The target was a DUF3592 domain-containing protein from Granulicella.

Target sequence: MSVFSLVDFFPRFLRSRKREAALKLAANWPVLTAKLLTSIVVPKDIAAEEGSVLQAMQVESAYYFTLDGNYYGGHARSIPLSDSEAHRLVPQLAEDTPIQIRYNPQNPDETHTFATDNPGFPYVIWPM

Starting minibinder sequence: SDDITPSASAERDEDGILTVTATLTDADGNTTTVTAEKEVDPDEDDPTVVEKLVTNEDGDTEKVEVSVSEIDGPDEYAFLITVN

Folding the sequences together gives this model.
Amino acid sequence: MSVFSLVDFFPRFLRSRKREAALKLAANWPVLTAKLLTSIVVPKDIAAEEGSVLQAMQVESAYYFTLDGNYYGGHARSIPLSDSEAHRLVPQLAEDTPIQIRYNPQNPDETHTFATDNPGFPYVIWPM
Amino acid sequence: SDDITPSASAERDEDGILTVTATLTDADGNTTTVTAEKEVDPDEDDPTVVEKLVTNEDGDTEKVEVSVSEIDGPDEYAFLITVN
């Protein structure tokens, strides 16, 4: 009779943090000031217990920047908010409002927006 | 005033268990503290929601929901708190 030495206990300790790895990579990217284009309120449905859904809102803001005469863009999103808070914020997000973003210098279409780079921004940025 | 002031904090251990503490403070300074735990999938980008039923001083049952969003890095959290 053979007793198996199982390796599967390693899977319980090996946690994949794709988001954490992406944030560490983006943290090394150069920072620049982009400008907002539009901001809108979008629904954000969040799975809750027993299959129910918490219906929240997010503010989603498009931004643009230029590098060497070329235009690039991206999006920032708030943390989930109540409906009233999300709608209160949009008027504070006029076109050309500055936002600090980071871009991949090897591919400037890849951008990321950190909350810590934007302490005075009207909403808390949720990096996705 | 009878307004409720909510606050929350969260902490994740090495096993991926998120402990969420919410405190509801009334205008007189009385507090109700709710603590809940949930295992967090490390590959899930969406917020984690914890829920707890509490009984207020009038004997009514209220549901406290706390949505927990991880911000720039591990252990940086933001909250949306709903009392129903």
């Amino acid at each position: 009779m053979s007793v198996f030495s199982l390796v599967d206990f390693f899977p319980r300790f090996l946690r994949s943090r794709k988001r954490e790895a992406a944030l560490k990579l983006a943290a090394n990217w150069p920072v620049l000031t982009a400008k907002l284009l539009t901001s809108i309120v979008v629904p954000k449905d969040i799975a809750a217990e027993e299959g129910s859904v918490l219906q929240a809102m997010q503010v989603e803001s498009a931004y643009y920047f230029t590098l060497d005469g070329n235009y690039y863009g991206g999006h920032a999103r708030s943390i989930p908010l109540s409906d009233s808070e999300a709608h209160r914020l949009v008027p504070q997000l006029a076109e050309d409002t500055p936002i600090q973003i980071r871009y991949n210098p090897q591919n400037p279409d890849e951008t990321h927006t950190f909350a810590t780079d934007n302490p005075g921004f009207p909403y808390v940025i949720w990096p996705m | 005033s009878d307004d409720i002031t909510p606050s929350a904090s969260a902490e994740r251990d090495e096993d991926g268990i998120l402990t969420v503490t919410a405190t509801l403070t009334d205008a007189d300074g009385n507090t109700t503290t709710v603590t809940a735990e949930k295992e967090v999938d490390p590959d899930e980008d969406d917020p984690t929601v914890v829920e707890k039923l509490v009984t207020n001083e009038d004997g009514d049952t209220e549901k406290v929901e706390v949505s927990v969003s991880e911000i720039d890095g591990p252990d940086e959290y933001a909250f949306l708190i709903t009392v129903n």

All structures and effects on binding described here were computational predictions, not measurements.

## Round 1: D72R

Binder loop residue D72 lay against target F114, A115 and T116 and hydrogen-bonded to the backbone of the last two. With D72R, predicted affinity fell sharply, and the starting sequence remained the working design. The variant could not be placed reliably on the target. A short carboxylate suits backbone NH groups, and the long, positive arginine probably could not take over that role.

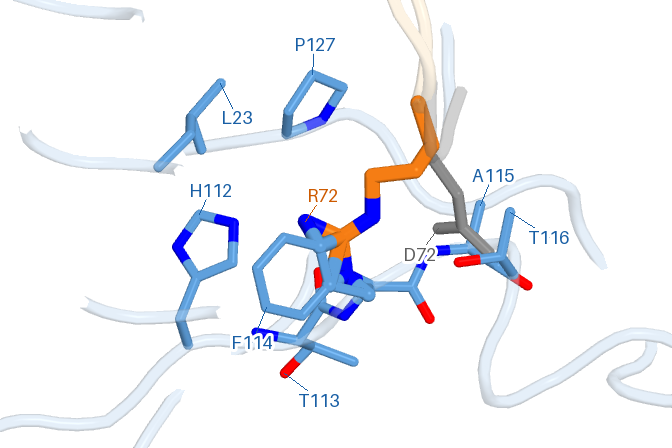
D72R near target F114, A115 and T116, with the old side chain gray, the new one orange and target residues blue. Each close-up shows one of several predicted models, with close polar atoms joined by dashes; the description keeps to bonds found in a majority of the models.

## Round 2: D46E/T55E

In the binder, loop residue D46 formed a salt bridge with target K44, while strand residue T55 had no lasting target contact. D46E/T55E was predicted to improve binding and became the working design. E46 kept the bridge, and E55 also made no lasting contact. The longer glutamate may have reached the lysine more comfortably, but neither substitution was tested alone.

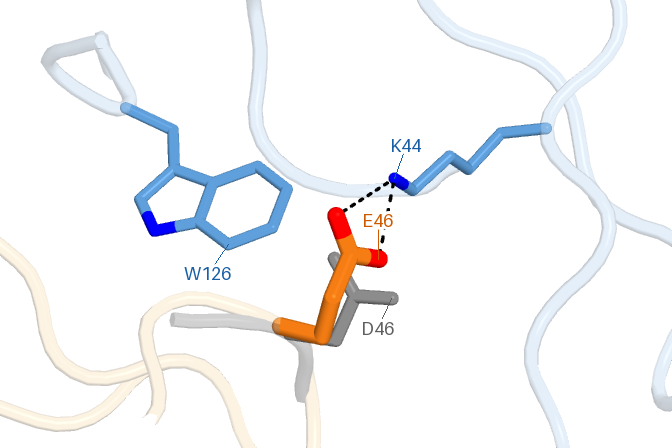
D46E with target K44 and W126.

## Round 3: I71L

Binder loop residue I71 made a backbone hydrogen bond with target R19 and rested against V124. I71L was predicted to bind far worse and was discarded. The hydrogen bond survived, but the V124 contact was lost and the binder shifted, bringing its I4 and P6 against target F4. In this background, moving the side chain's branch point apparently disturbed the fit.

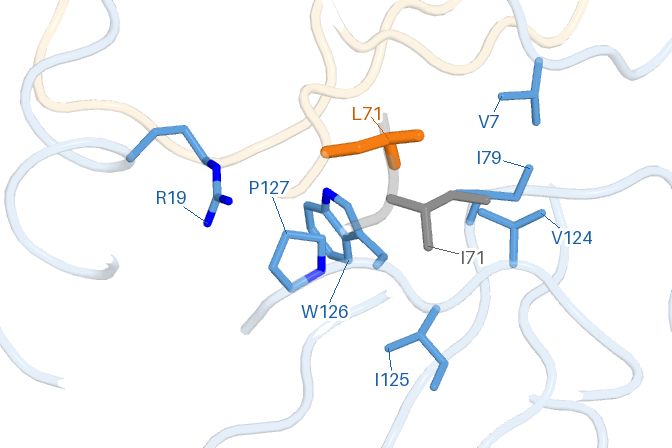
I71L among target R19, I79 and V124 to P127.

## Round 4: V50P

V50, in the binder's fourth strand, only grazed target E49. Predicted affinity dropped steeply with V50P, which was rejected. No dependable model of the complex emerged. Proline lacks a backbone NH and fits poorly within strands, so it may have distorted the segment carrying the binder's interface residues V49 and E51.

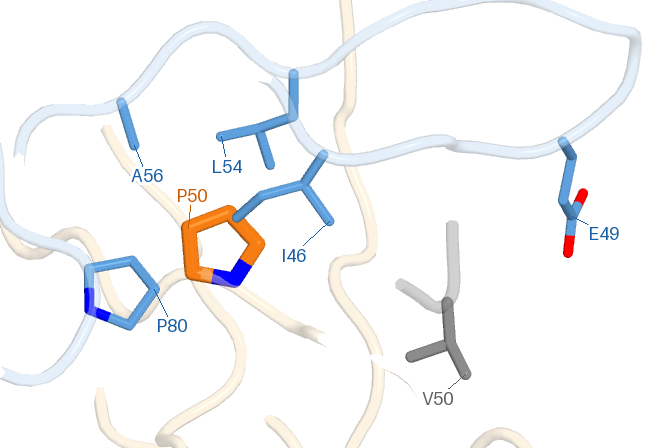
V50P overlaid on the earlier pose, near target I46, E49 and L54.

## Round 5: L80R

L80, in the binder's sixth strand, sat against target P80 and L81. L80R was predicted to impair binding severely and was not kept. The binder's position became uncertain, plausibly because a charged side chain was a poor partner for this nonpolar patch.

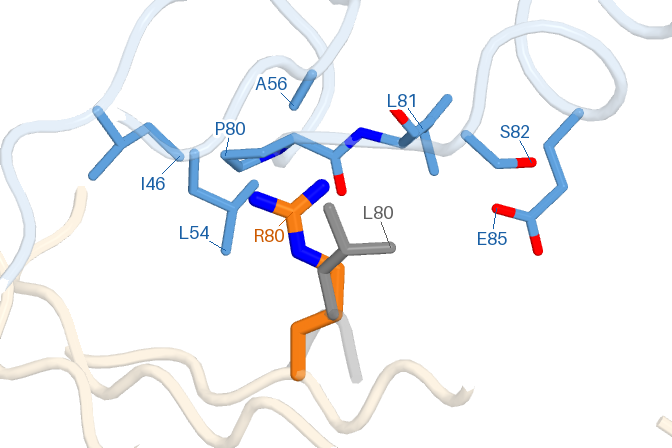
L80R overlaid on the earlier pose, near target P80, L81 and S82.

## Round 6: G16D

G16, in the binder's second strand, had no persistent contact with the target. Predicted affinity rose with G16D, and the variant became the working design. The aspartate formed salt bridges with target R15 and R17, suggesting a gain from matching this positive loop with negative charge. Elsewhere, binder D43 hydrogen-bonded to target S16 and binder D45 paired with target R77, while binder I71 lost touch with V124.

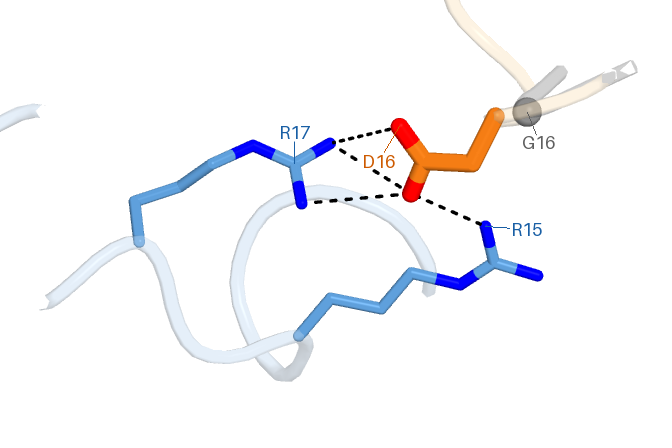
G16D with target R15 and R17.

## Round 7: D45E/I71L

Binder loop residue D45 was bridged to target R77, and binder I71 retained its backbone hydrogen bond with R19. D45E/I71L was predicted to bind much worse, so the working design stood. The binder shifted: E45 left R77 for target M128, and L71 lost the hydrogen bond and only brushed its surroundings. The shift recalled round 3, although the leucine's share in it could not be isolated here.

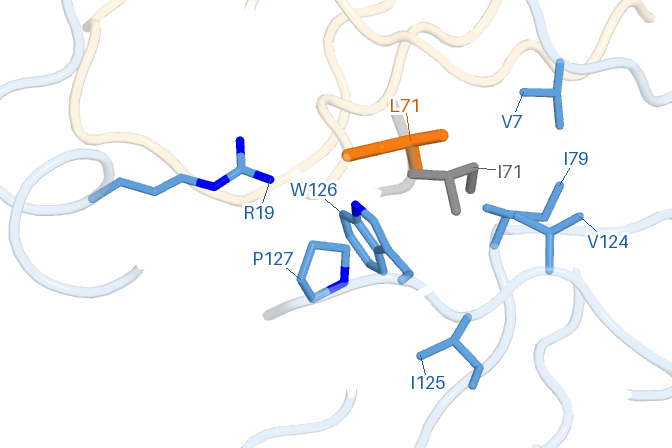
I71L beside target R19, I79 and V124 to P127.

## Round 8: E14D

Binder loop residue E14 lay against target R12 and formed a salt bridge with it. E14D left predicted affinity essentially unchanged and was not adopted. The shorter aspartate gave up R12 and made a backbone hydrogen bond with target R15. Either the two interactions were of similar value or the bridge contributed little.

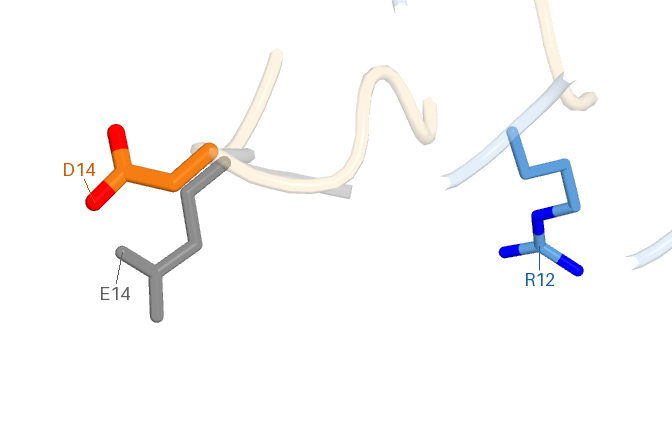
E14D with target R12.

## Round 9: D16G/E65L/L80K

On the binder, D16 paired with target R15 and R17, strand residue E65 lightly touched A48 and L54, and L80 met target P80 and L81. D16G/E65L/L80K caused a large fall in predicted affinity and was set aside. The model found no trustworthy arrangement. Undoing the gain of round 6 and again placing charge at binder position 80 were both plausible causes, and the effect of E65L remained unknown.

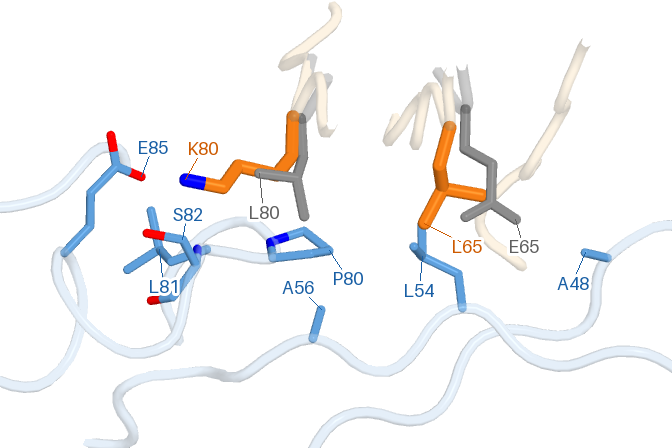
L80K and E65L overlaid on the earlier pose, near target A48, L54, P80 and L81.

## Round 10: E14L/S69E

Binder E14 was bridged to target R12, and S69, in the binder's fifth strand, contacted W126. E14L/S69E was predicted to impair binding greatly and was dropped. No credible bound position was obtained. Since losing the R12 bridge had been tolerated in round 8, a larger, charged residue beside the tryptophan was a reasonable suspect, though leucine at position 14 could also have been responsible.

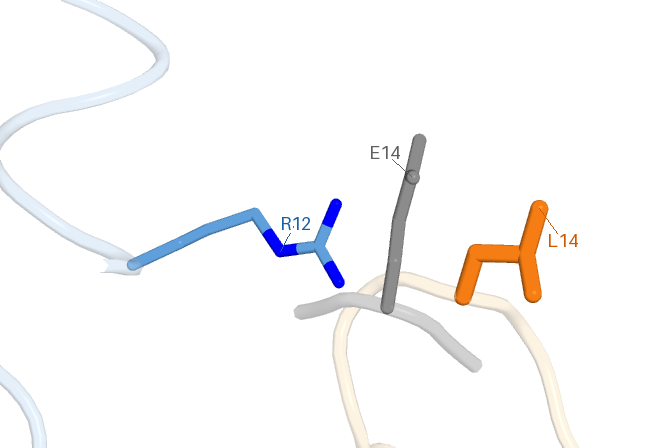
E14L overlaid on the earlier pose, near target R12.

## Round 11: D15S/P47R/D72L

In the binder's loops, D15 made a backbone hydrogen bond with target R15, P47 nestled against K44, I46 and W126, and D72 held the stretch from F114 to T116. Predicted affinity fell heavily with D15S/P47R/D72L, and the working design was retained. The complex could not be modelled with confidence. Leucine could not supply the side-chain hydrogen bonds of D72, and arginine would have put positive charge near target K44, but these effects could not be separated.

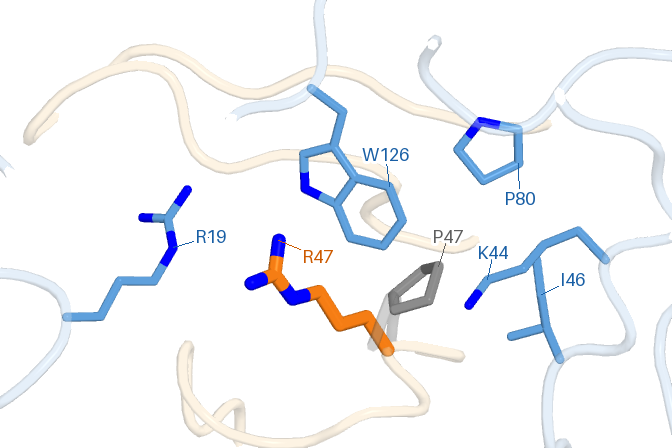
P47R overlaid on the earlier pose, near target K44, I46 and W126.

## Round 12: D45G/S67V

Binder D45 paired with target R77, while S67, in the fifth strand, only skimmed target I46, L54 and P80. D45G/S67V was predicted to bind about as well as the working design and did not replace it. V67 settled against those nonpolar residues, G45 made a backbone hydrogen bond with W126, and binder S69 moved from W126 to I79. Better packing may have offset the lost salt bridge, or neither may have mattered much.

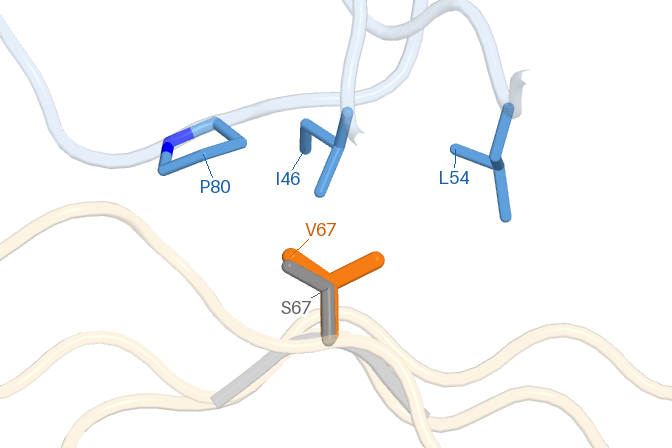
S67V with target I46, L54 and P80.

## Round 13: E46M

Binder E46 formed the salt bridge with target K44. E46M was predicted to bind worse and was not carried forward. Methionine made only glancing contact with W126, and binder D43, D45 and S69 lost contacts with target R17, R77 and W126, respectively. Since methionine is similar to glutamate in length, the missing charge was the likely cause.

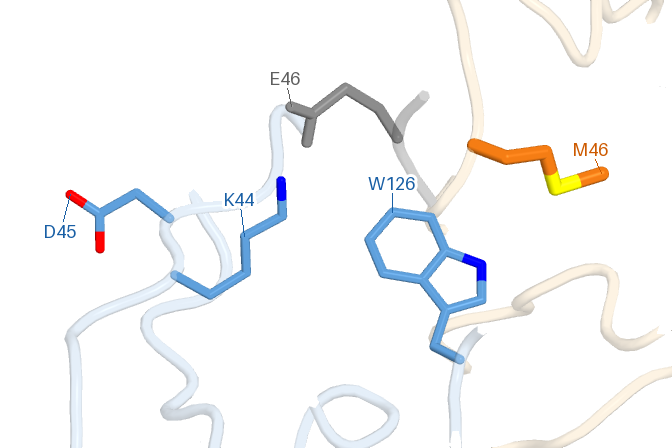
E46M with target K44, D45 and W126.

## Round 14: E70R/D72S

Binder strand residue E70 formed a salt bridge with target R19 and backbone hydrogen bonds with R19 and W126, while D72 engaged F114, A115 and T116. With E70R/D72S, predicted affinity declined sharply, and the pair was rejected. The binder shifted, and R70 faced R19 with like charge, keeping its hydrogen bond only to W126. S72 still touched F114 and bonded to the A115 backbone but lost T116. Repulsion and a weaker hold on this segment may both have contributed.

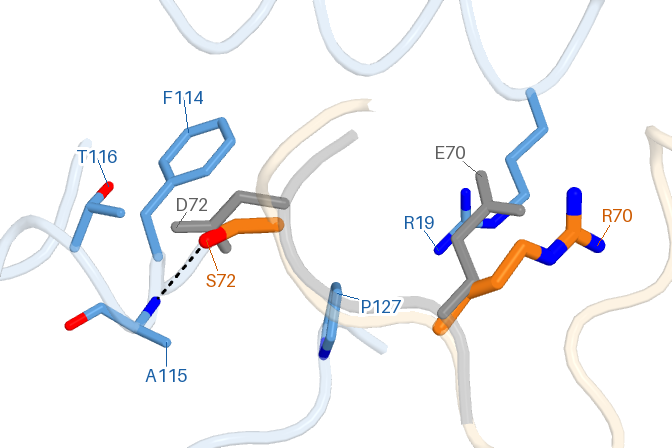
E70R and D72S with target R19, F114, A115 and T116.

## Round 15: E57S/S67V/I71L

Binder loop residue E57 had no stable target contact, S67 sat loosely by target I46, L54 and P80, and I71 made its backbone hydrogen bond with R19. E57S/S67V/I71L was predicted to improve binding and became the working design. S57 stayed clear of the interface, V67 pressed against target L54 and P80, and L71 kept the hydrogen bond while fitting against A115, V124 and P127. Binder S69 and L80 also gained contacts with target I79 and S82, respectively.

Added nonpolar contact probably helped. However, I71L had twice accompanied large predicted losses, and S67V had appeared in a neutral pair. The benefit therefore seemed to depend on the combination, and the contacts did not explain why leucine now fitted.

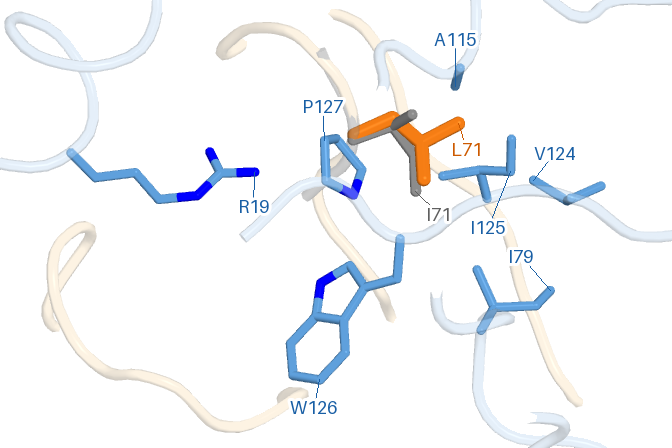
I71L with target R19, A115, V124 and P127.

## Round 16: P42Q/E65K/S69T

Binder P42 lay at the fringe of target S16, R17 and R19, E65 rested on L54, and S69 touched I79 and W126. Predicted affinity fell with P42Q/E65K/S69T, which was not retained. Q42 contacted R17, K65 stayed on L54, and T69 added target P80. However, binder D43 lost its contact with R17 and its bond to the R19 backbone, and E70 lost its bond to W126. These losses may have outweighed the new contacts, though no single substitution could be blamed.

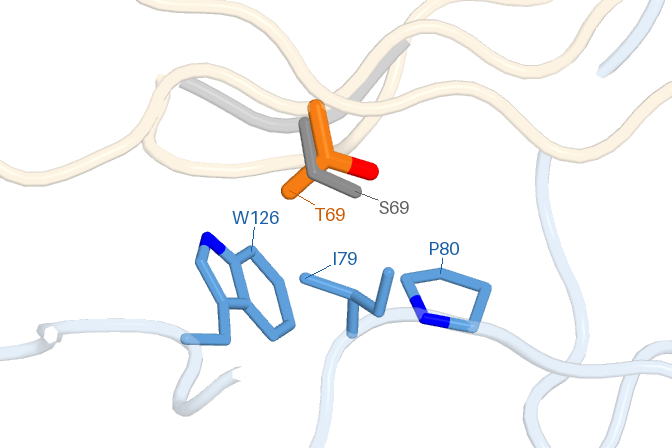
S69T with target I79, P80 and W126.

## Round 17: T31S

T31, in the binder's third strand, made no sustained contact with the target. Predicted affinity held steady with T31S, and the working design was kept. Serine made no such contact either, as expected for a conservative change away from the interface.

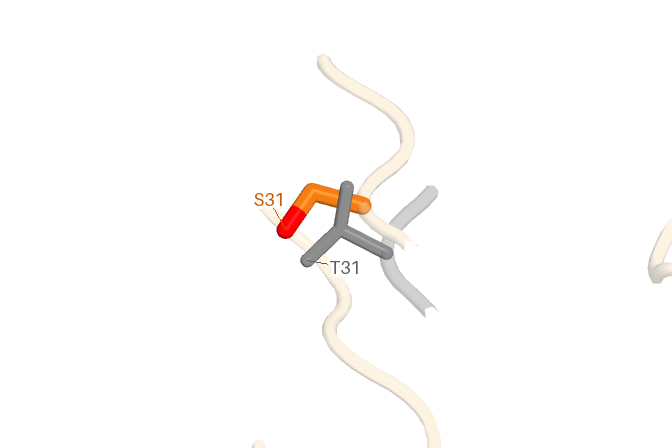
T31S, with no target residue near enough to be drawn.

## The final design and the target's preferences

The best design was that of round 15, carrying G16D/D46E/T55E/E57S/S67V/I71L. Its interface was modelled with confidence, and it was predicted to bind far better than the starting sequence.

Final sequence: SDDITPSASAERDEDDILTVTATLTDADGNTTTVTAEKEVDPDEDEPTVVEKLVENSDGDTEKVEVVVSELDGPDEYAFLITVN

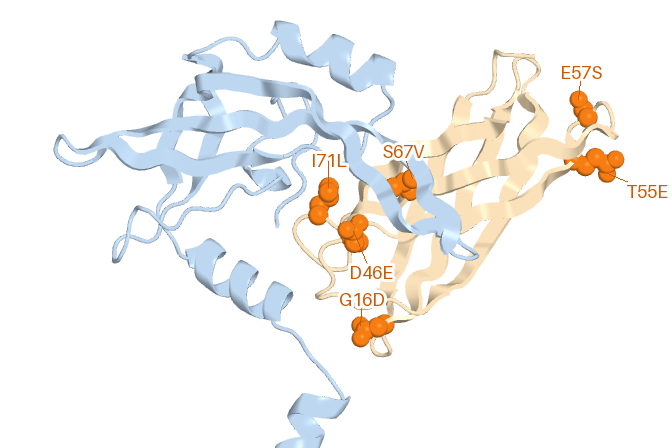
The final complex, with the target pale blue, the binder pale orange and side chains that differ from the start shown as orange spheres.

The predictions favored acidic binder residues opposite the target's basic ones: D16 at R17, E46 at K44 and E70 at R19. Single substitutions supported the first two, whereas E70 was changed only in a pair. Binder D43 added hydrogen bonds along target S16 to R19. Aspartate was favored at binder position 72, against the backbone of target A115 and T116, and every variant that replaced it was predicted to bind far worse.

Nonpolar side chains carried most of the remaining modelled interface. Binder P47 and V49 covered target I46, V67 met L54 and P80, and L80 lay on target P80 to S82. Binder L71 fitted against A115, V124 and P127, but was favored only alongside E57S/S67V. Serine suited binder position 69, beside target I79 and W126, although larger residues were tried there only in combinations.

The predictions argued against positive charge at binder positions 72 and 80 and probably 70, against removing the acid at 46, and against proline in the strand at 50. They also cautioned against counting on a substitution to behave the same way in a different sequence background.